# Fitting a nanobody to an S1 motif protein

The surface this nanobody covers combines an exposed strand edge, loops that mix hydrophobic and acidic side chains, and the end of a helix. It belongs to an S1 motif domain-containing protein from Bacteroidota.

Target sequence: MDLQVGDKVKLIIERETPLGYNVLIEGEIEGLLYRSDVFSEMEEGMEGIGFIKNIREDGKIDVSLRPQGYLNVIDHDANIVLESLRESPDGYLLVTDKSAPETIRAQFNMSKKSYKKALGNLYKEKLINITSDRIELIN

Starting nanobody: QLQLVESGGGLVQAGGSMRLSCAASGSISNKRIGWHRQAPGKQRELVAAIRADRIRYDDSVKGRFTISRDNTKNTVYLQMNSLKVEDTAVYYCARIILFFFSPYYYWGQGTQVTVSS

All structures here are predicted, and effects on binding are computed from them rather than measured. Numbering runs sequentially along each chain, not by an antibody scheme.

At the start, the binder's third variable loop, CDR3, supplies most of the contact. Its F99 lies against target S40, M42, L65 and R86, while its Y104 covers a patch that includes target I13, M42, M46 and L65. Each variant is compared with the baseline, the best design so far.

## CDR2 and CDR3 around the helix end

What happens with R51Y+F99D? The variant ranks far lower. Binder R51, in CDR2, normally rests on target E87 and hydrogen-bonds to the backbone of target S88. The variant has no reliable pose, so its contacts are unknown. Burying a charged aspartate beside target M42 and L65 is probably costly, though either mutation could contribute.

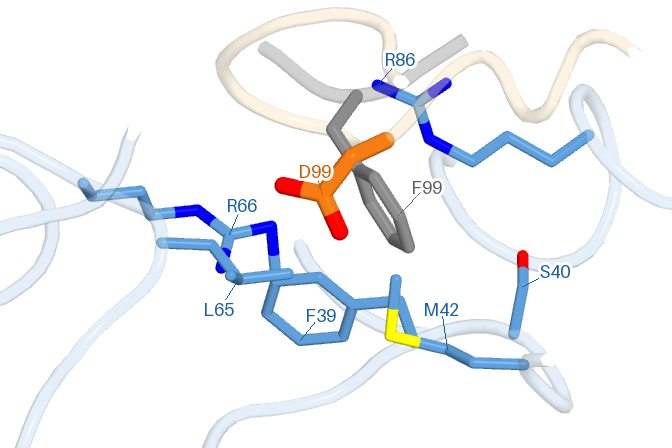
F99D overlaid on the baseline pose, with the old side chain gray, the new one orange, and target residues including M42 and L65 blue. The close-ups each come from a single predicted structure, whose polar contacts are dashed; the description keeps to bonds found in a majority of the models.

How does R32T+R51I+R54H fare? The modelled interaction gets weaker. Besides R51, this removes two binder arginines that only graze the target: R32 near target N139, and R54 near target P89, D90, G91 and E136. No dependable placement emerges, but shedding three positive charges may reduce attraction to this acidic neighbourhood.

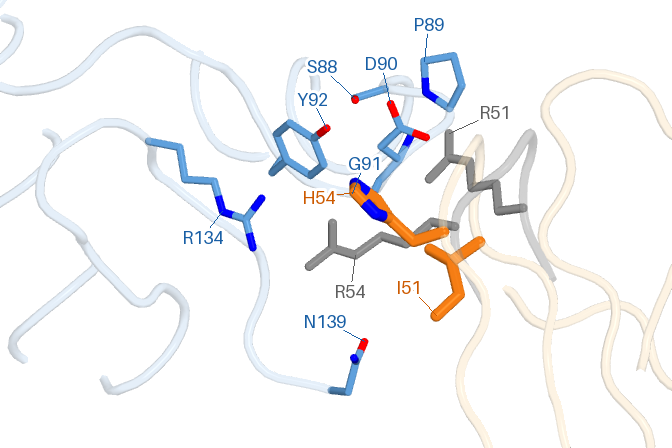
R51I and R54H on the baseline pose, near target S88, P89 and D90.

What about L98R+F99T, within CDR3? It ranks far lower. Both original residues form backbone hydrogen bonds with target R86. Such bonds can in principle survive a side-chain swap, yet this variant cannot be placed with confidence. Short, branched threonine may fill the space beside target M42 and L65 poorly, and the new arginine might repel target R86.

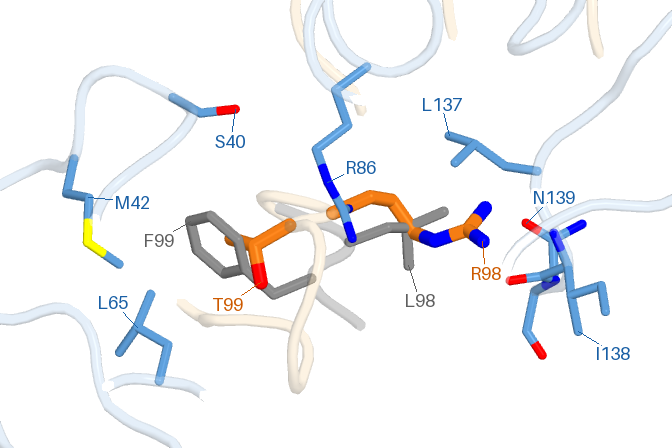
L98R and F99T on the baseline pose, with target M42, L65 and R86.

Does R51L+R56Q change the ranking? Yes, it ranks lower. Binder R56 only brushes target N139, whereas R51 donates a hydrogen bond to target S88 that a leucine side chain cannot supply. With the new pose uncertain, that bond and the reduced positive charge are both possible explanations.

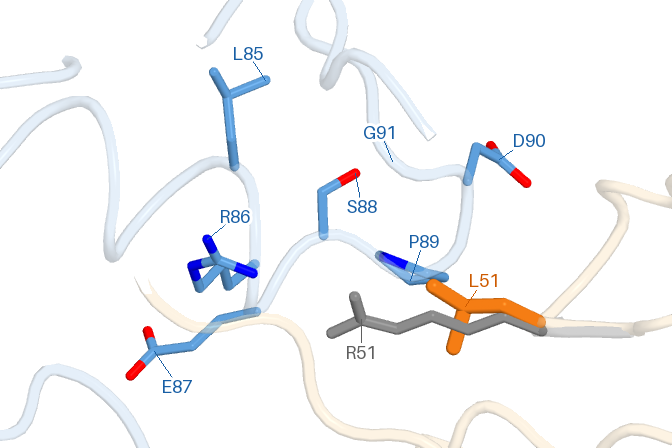
R51L on the baseline pose, beside target E87 and S88.

## CDR3 across the methionine patch

What follows from I97Y+F99Q+Y104N? The modelled interaction gets much weaker. In the baseline, binder I97 touches target M46, alongside the surface covered by the rings at 99 and 104. The variant enlarges the first residue and turns both rings into amides. Lost hydrophobic coverage is a plausible cause, although there is no trustworthy pose to check.

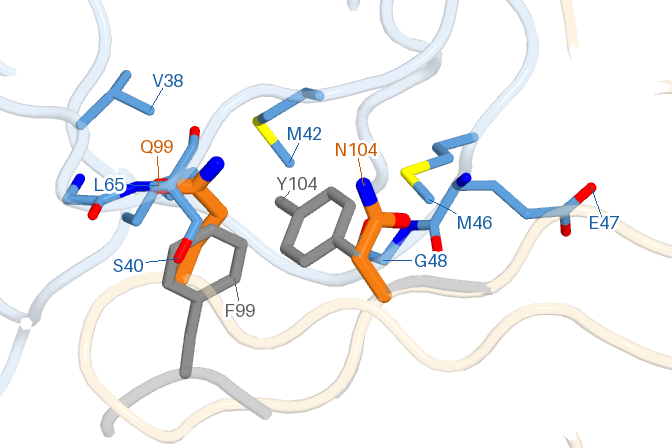
F99Q and Y104N on the baseline pose, with target M42, M46 and L65.

Where does F99T+F100P land? It ranks far below the baseline. Binder F100 originally leans on target L127, so two neighbouring aromatic contacts are altered together, and proline also restricts the backbone. The resulting placement is uncertain. Threonine has now appeared at 99 in two large declines, though never alone.

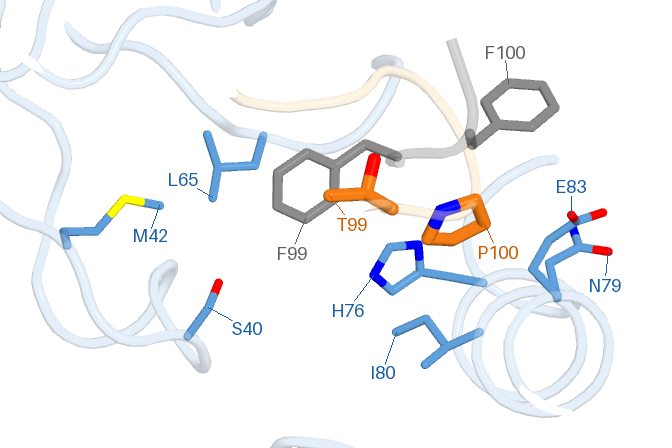
F99T and F100P, with target S40, M42, L65 and N79.

And R95Q+S102T+Y106F? This variant ranks far lower. Binder R95 forms a salt bridge with target E43, binder S102 hydrogen-bonds to the target I49 backbone, and binder Y106 lies on target G45 and M46. Neutral glutamine cannot keep the salt bridge, which may matter more than the two conservative swaps, but no clear pose separates their effects.

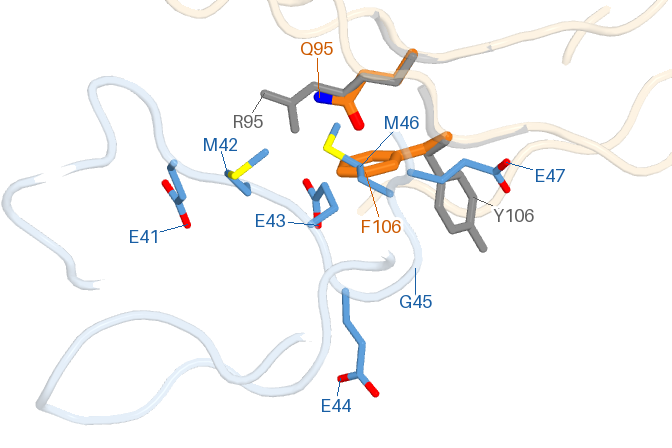
R95Q and Y106F on the baseline pose, near target E43, G45 and M46.

What does F99Q+F100P+Y104F do? The modelled interaction gets much stronger, and this variant becomes the baseline. Binder Q99 keeps the packing against target S40, M42 and L65 and the backbone bond to target R86, while its amide adds hydrogen bonds to the backbone of target F39 and S40. Binder P100 trades target L127 for F39 and N79 and gains a backbone bond to target R86. Binder F104, lacking the hydroxyl, loses the bond to target I49 but stays on the hydrophobic patch and reaches target L11.

The pose also shifts. Binder R54 meets target E87, binder R56 bonds to the target R86 backbone, and binder K62 pairs with target D90. Meanwhile, binder S102 leaves target I49, and binder R95 leaves target M46. Q99 and P100 each appeared earlier in low-ranking variants, so their value seems to depend on the accompanying mutations.

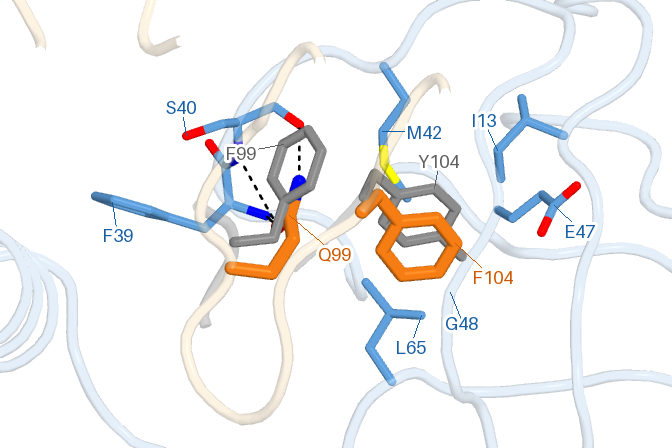
F99Q and Y104F, with the old binder laid onto the new pose, among target I13, F39, S40 and M42.

## The strand edge and the tip of CDR3

On this baseline, how does A52N+Y105F perform? It ranks higher, and both mutations are carried forward. Binder position 52 has no consistent target contact before or after. Position 105 keeps its backbone-to-backbone hydrogen bond with target E47. The contacts do not explain the gain.

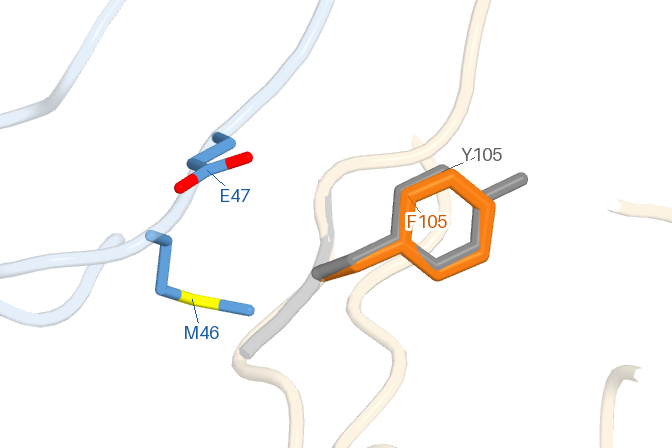
Y105F beside target M46 and E47.

What if Q99F+F105Y restores two starting residues? The modelled interaction gets weaker. Binder F99 packs against target V38, F39, M42 and L65, but its ring cannot make glutamine's hydrogen bonds. The salt bridge from binder K62 to target D90 also disappears, although binder S102 regains its bond to target I49. Glutamine may suit this partly polar site better, but the reversal at 105 could share the responsibility.

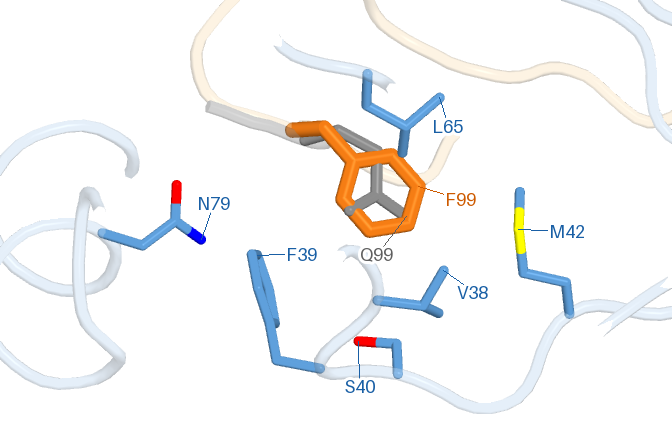
Q99F among target V38, F39, M42 and L65.

How does R51K+F101M+F104H compare? It ranks far lower. In the baseline, binder R51 forms a salt bridge with target E87, and binder F101 nestles among target R66, P67, Y70, I74 and L127. Lysine preserves the charge, but methionine lacks a flat ring and histidine brings polarity to the patch under 104. Poorer packing is plausible, though the pose is unresolved.

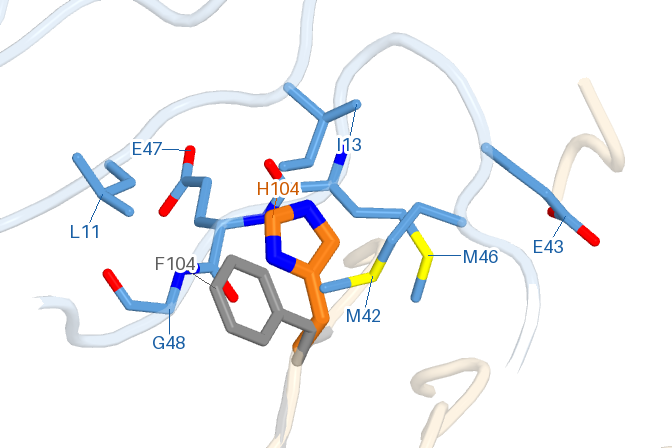
F104H on the baseline pose, against target L11, I13, M42 and M46.

What comes of R95D+I97L+F101M? The modelled interaction becomes much weaker. Aspartate puts a negative charge where binder R95 pairs with target E43, which suggests repulsion. Leucine changes the branching at 97, a residue lying on target M42, E43 and M46, and the ring at 101 is again removed. No reliable pose shows which matters most.

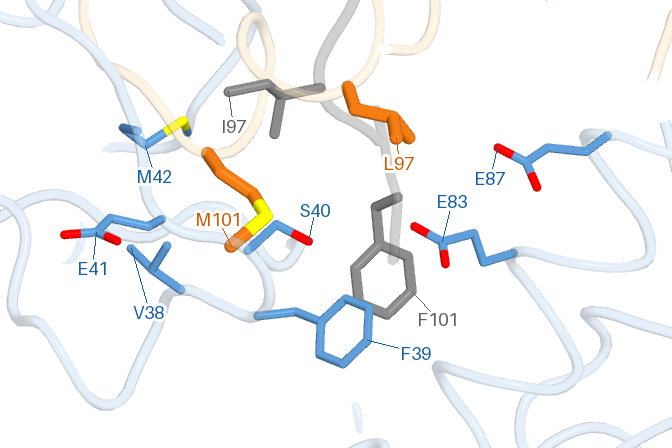
I97L and F101M on the baseline pose, with target F39, S40, M42 and E87.

What is the effect of F101Y+F105P+Y106F? The variant ranks far lower. Binder Y101 gains a hydrogen bond to target E125 but loses contact with target Y70. Binder P105 retains a backbone bond to target E47, and binder F106 settles onto target G45 and M46. Elsewhere, binder Q99 and F104 stop packing against target S40 and L11, respectively. The added hydroxyl or the proline may disturb the loop's fit in a way that new contacts do not offset.

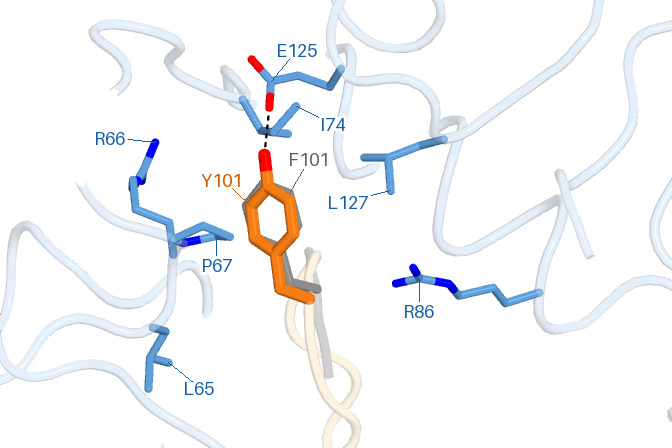
F101Y among target R66, P67, I74, E125 and L127.

Where does P100L+F101S+F105G rank? It falls far lower, and the pose shifts. Binder L100 touches target F39, R66 and L127 but lacks proline's backbone bond to target R86, while the small S101 makes no lasting contact. Binder G105 still bonds to target E47, but binder R32 and R54 lose their salt bridges to target E87. Vacating the site at 101 and loosening the backbone may both contribute.

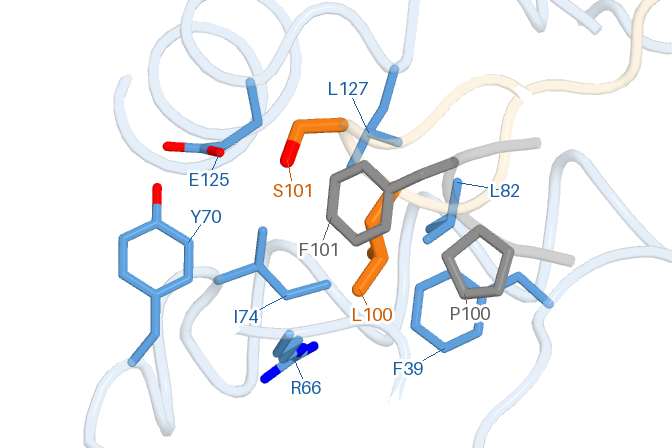
P100L and F101S, with target F39, R66, Y70 and L127.

## Position 98 and the surrounding contacts

What happens with L98Y+F104Q? The modelled interaction gets much weaker. Binder L98 normally bonds through its backbone to target S40 and lies against target E87. The variant has no convincing placement. Tyrosine may crowd that spot, and glutamine at 104, like asparagine and histidine before it, is probably too polar for the patch around target L11, I13 and M46.

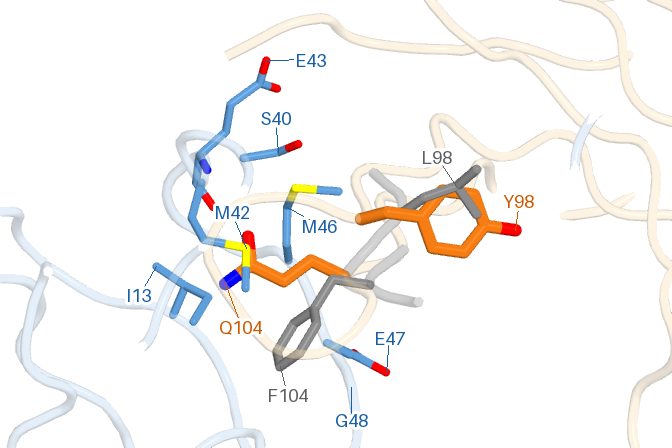
L98Y and F104Q on the baseline pose, with target I13, S40, M42 and M46.

How about L98R+P100M? It ranks lower. Binder R98 keeps the backbone bond to target S40 but stops packing against target E87. Binder M100 only skims target F39 and I74, where proline sits in the baseline, and loses the bond to target R86. Binder R54, R56 and K62 also lose polar links to target E87, R86 and D90, respectively, suggesting that this stretch of CDR3 helps position distant contacts.

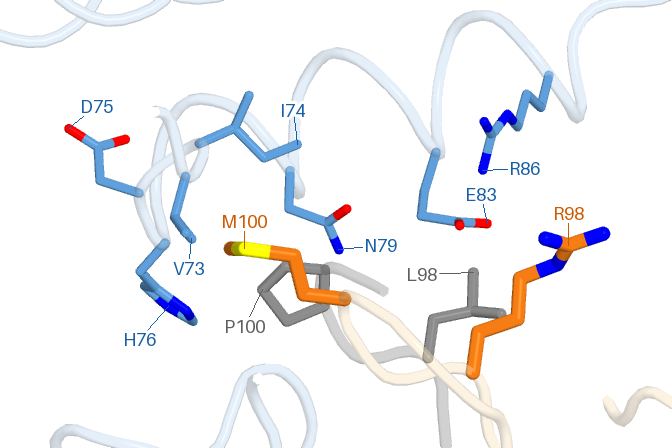
L98R and P100M, near target I74, N79 and R86.

What does L98R+F101T+F105H produce? The modelled interaction is much weaker. The backbone bonds at binder 98 and 105 survive. Binder T101 adds a hydrogen bond to the target L65 backbone, but its packing shrinks to target P67 alone, and binder R51 and R54 lose their salt bridges to target E87. The new bond appears to be poor compensation for the lost packing and charge pairing.

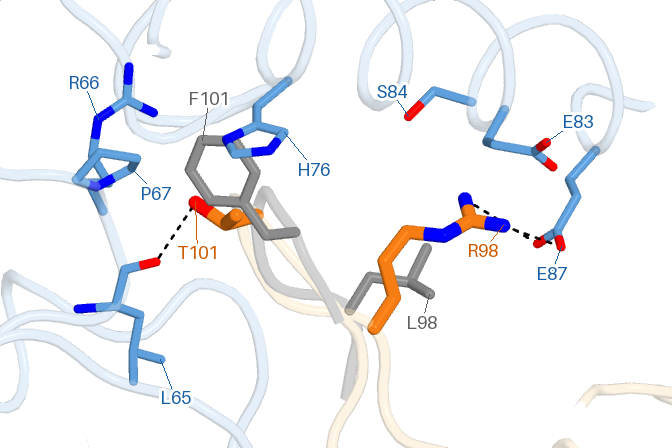
L98R and F101T, with target L65, R66, P67 and E87.

## The interface as a whole

The best design carries A52N+F99Q+F100P+Y104F+Y105F. It ranks far higher than the starting nanobody, and its interface is predicted with confidence.

Final sequence: QLQLVESGGGLVQAGGSMRLSCAASGSISNKRIGWHRQAPGKQRELVAAIRNDRIRYDDSVKGRFTISRDNTKNTVYLQMNSLKVEDTAVYYCARIILQPFSPFFYWGQGTQVTVSS

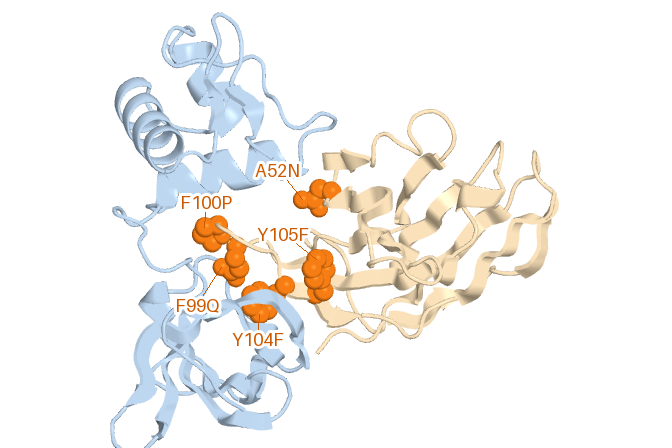
The final complex, with the target pale blue, the binder pale orange, and side chains that differ from the start as orange spheres.

The predictions favor a CDR3 with two phenylalanine anchors: F101 against target R66, P67, Y70, I74 and L127, and F104 on the patch around target L11, I13, M42, M46 and L65. Just before them, binder Q99 combines packing with hydrogen bonds to the target F39 and S40 backbone, and P100 supplies a compact, rigid neighbour. Aliphatic residues at binder 97 and 98 add packing, while 105 holds target E47 through its backbone.

Around this core, the predictions favor positive side chains facing the target's acids: binder R95 for target E43, binder R32, R51 and R54 for target E87, and binder K62 for target D90. That preference does not extend to position 98, where every variant with arginine ranks lower.

The modelled results argue against replacing the ring at 101, putting a polar residue such as asparagine, glutamine or histidine at 104, shortening 99 to aspartate or threonine, and removing the arginines at 51 or 95. Because every variant combines mutations, these preferences are inferred from groups of changes rather than established for single residues.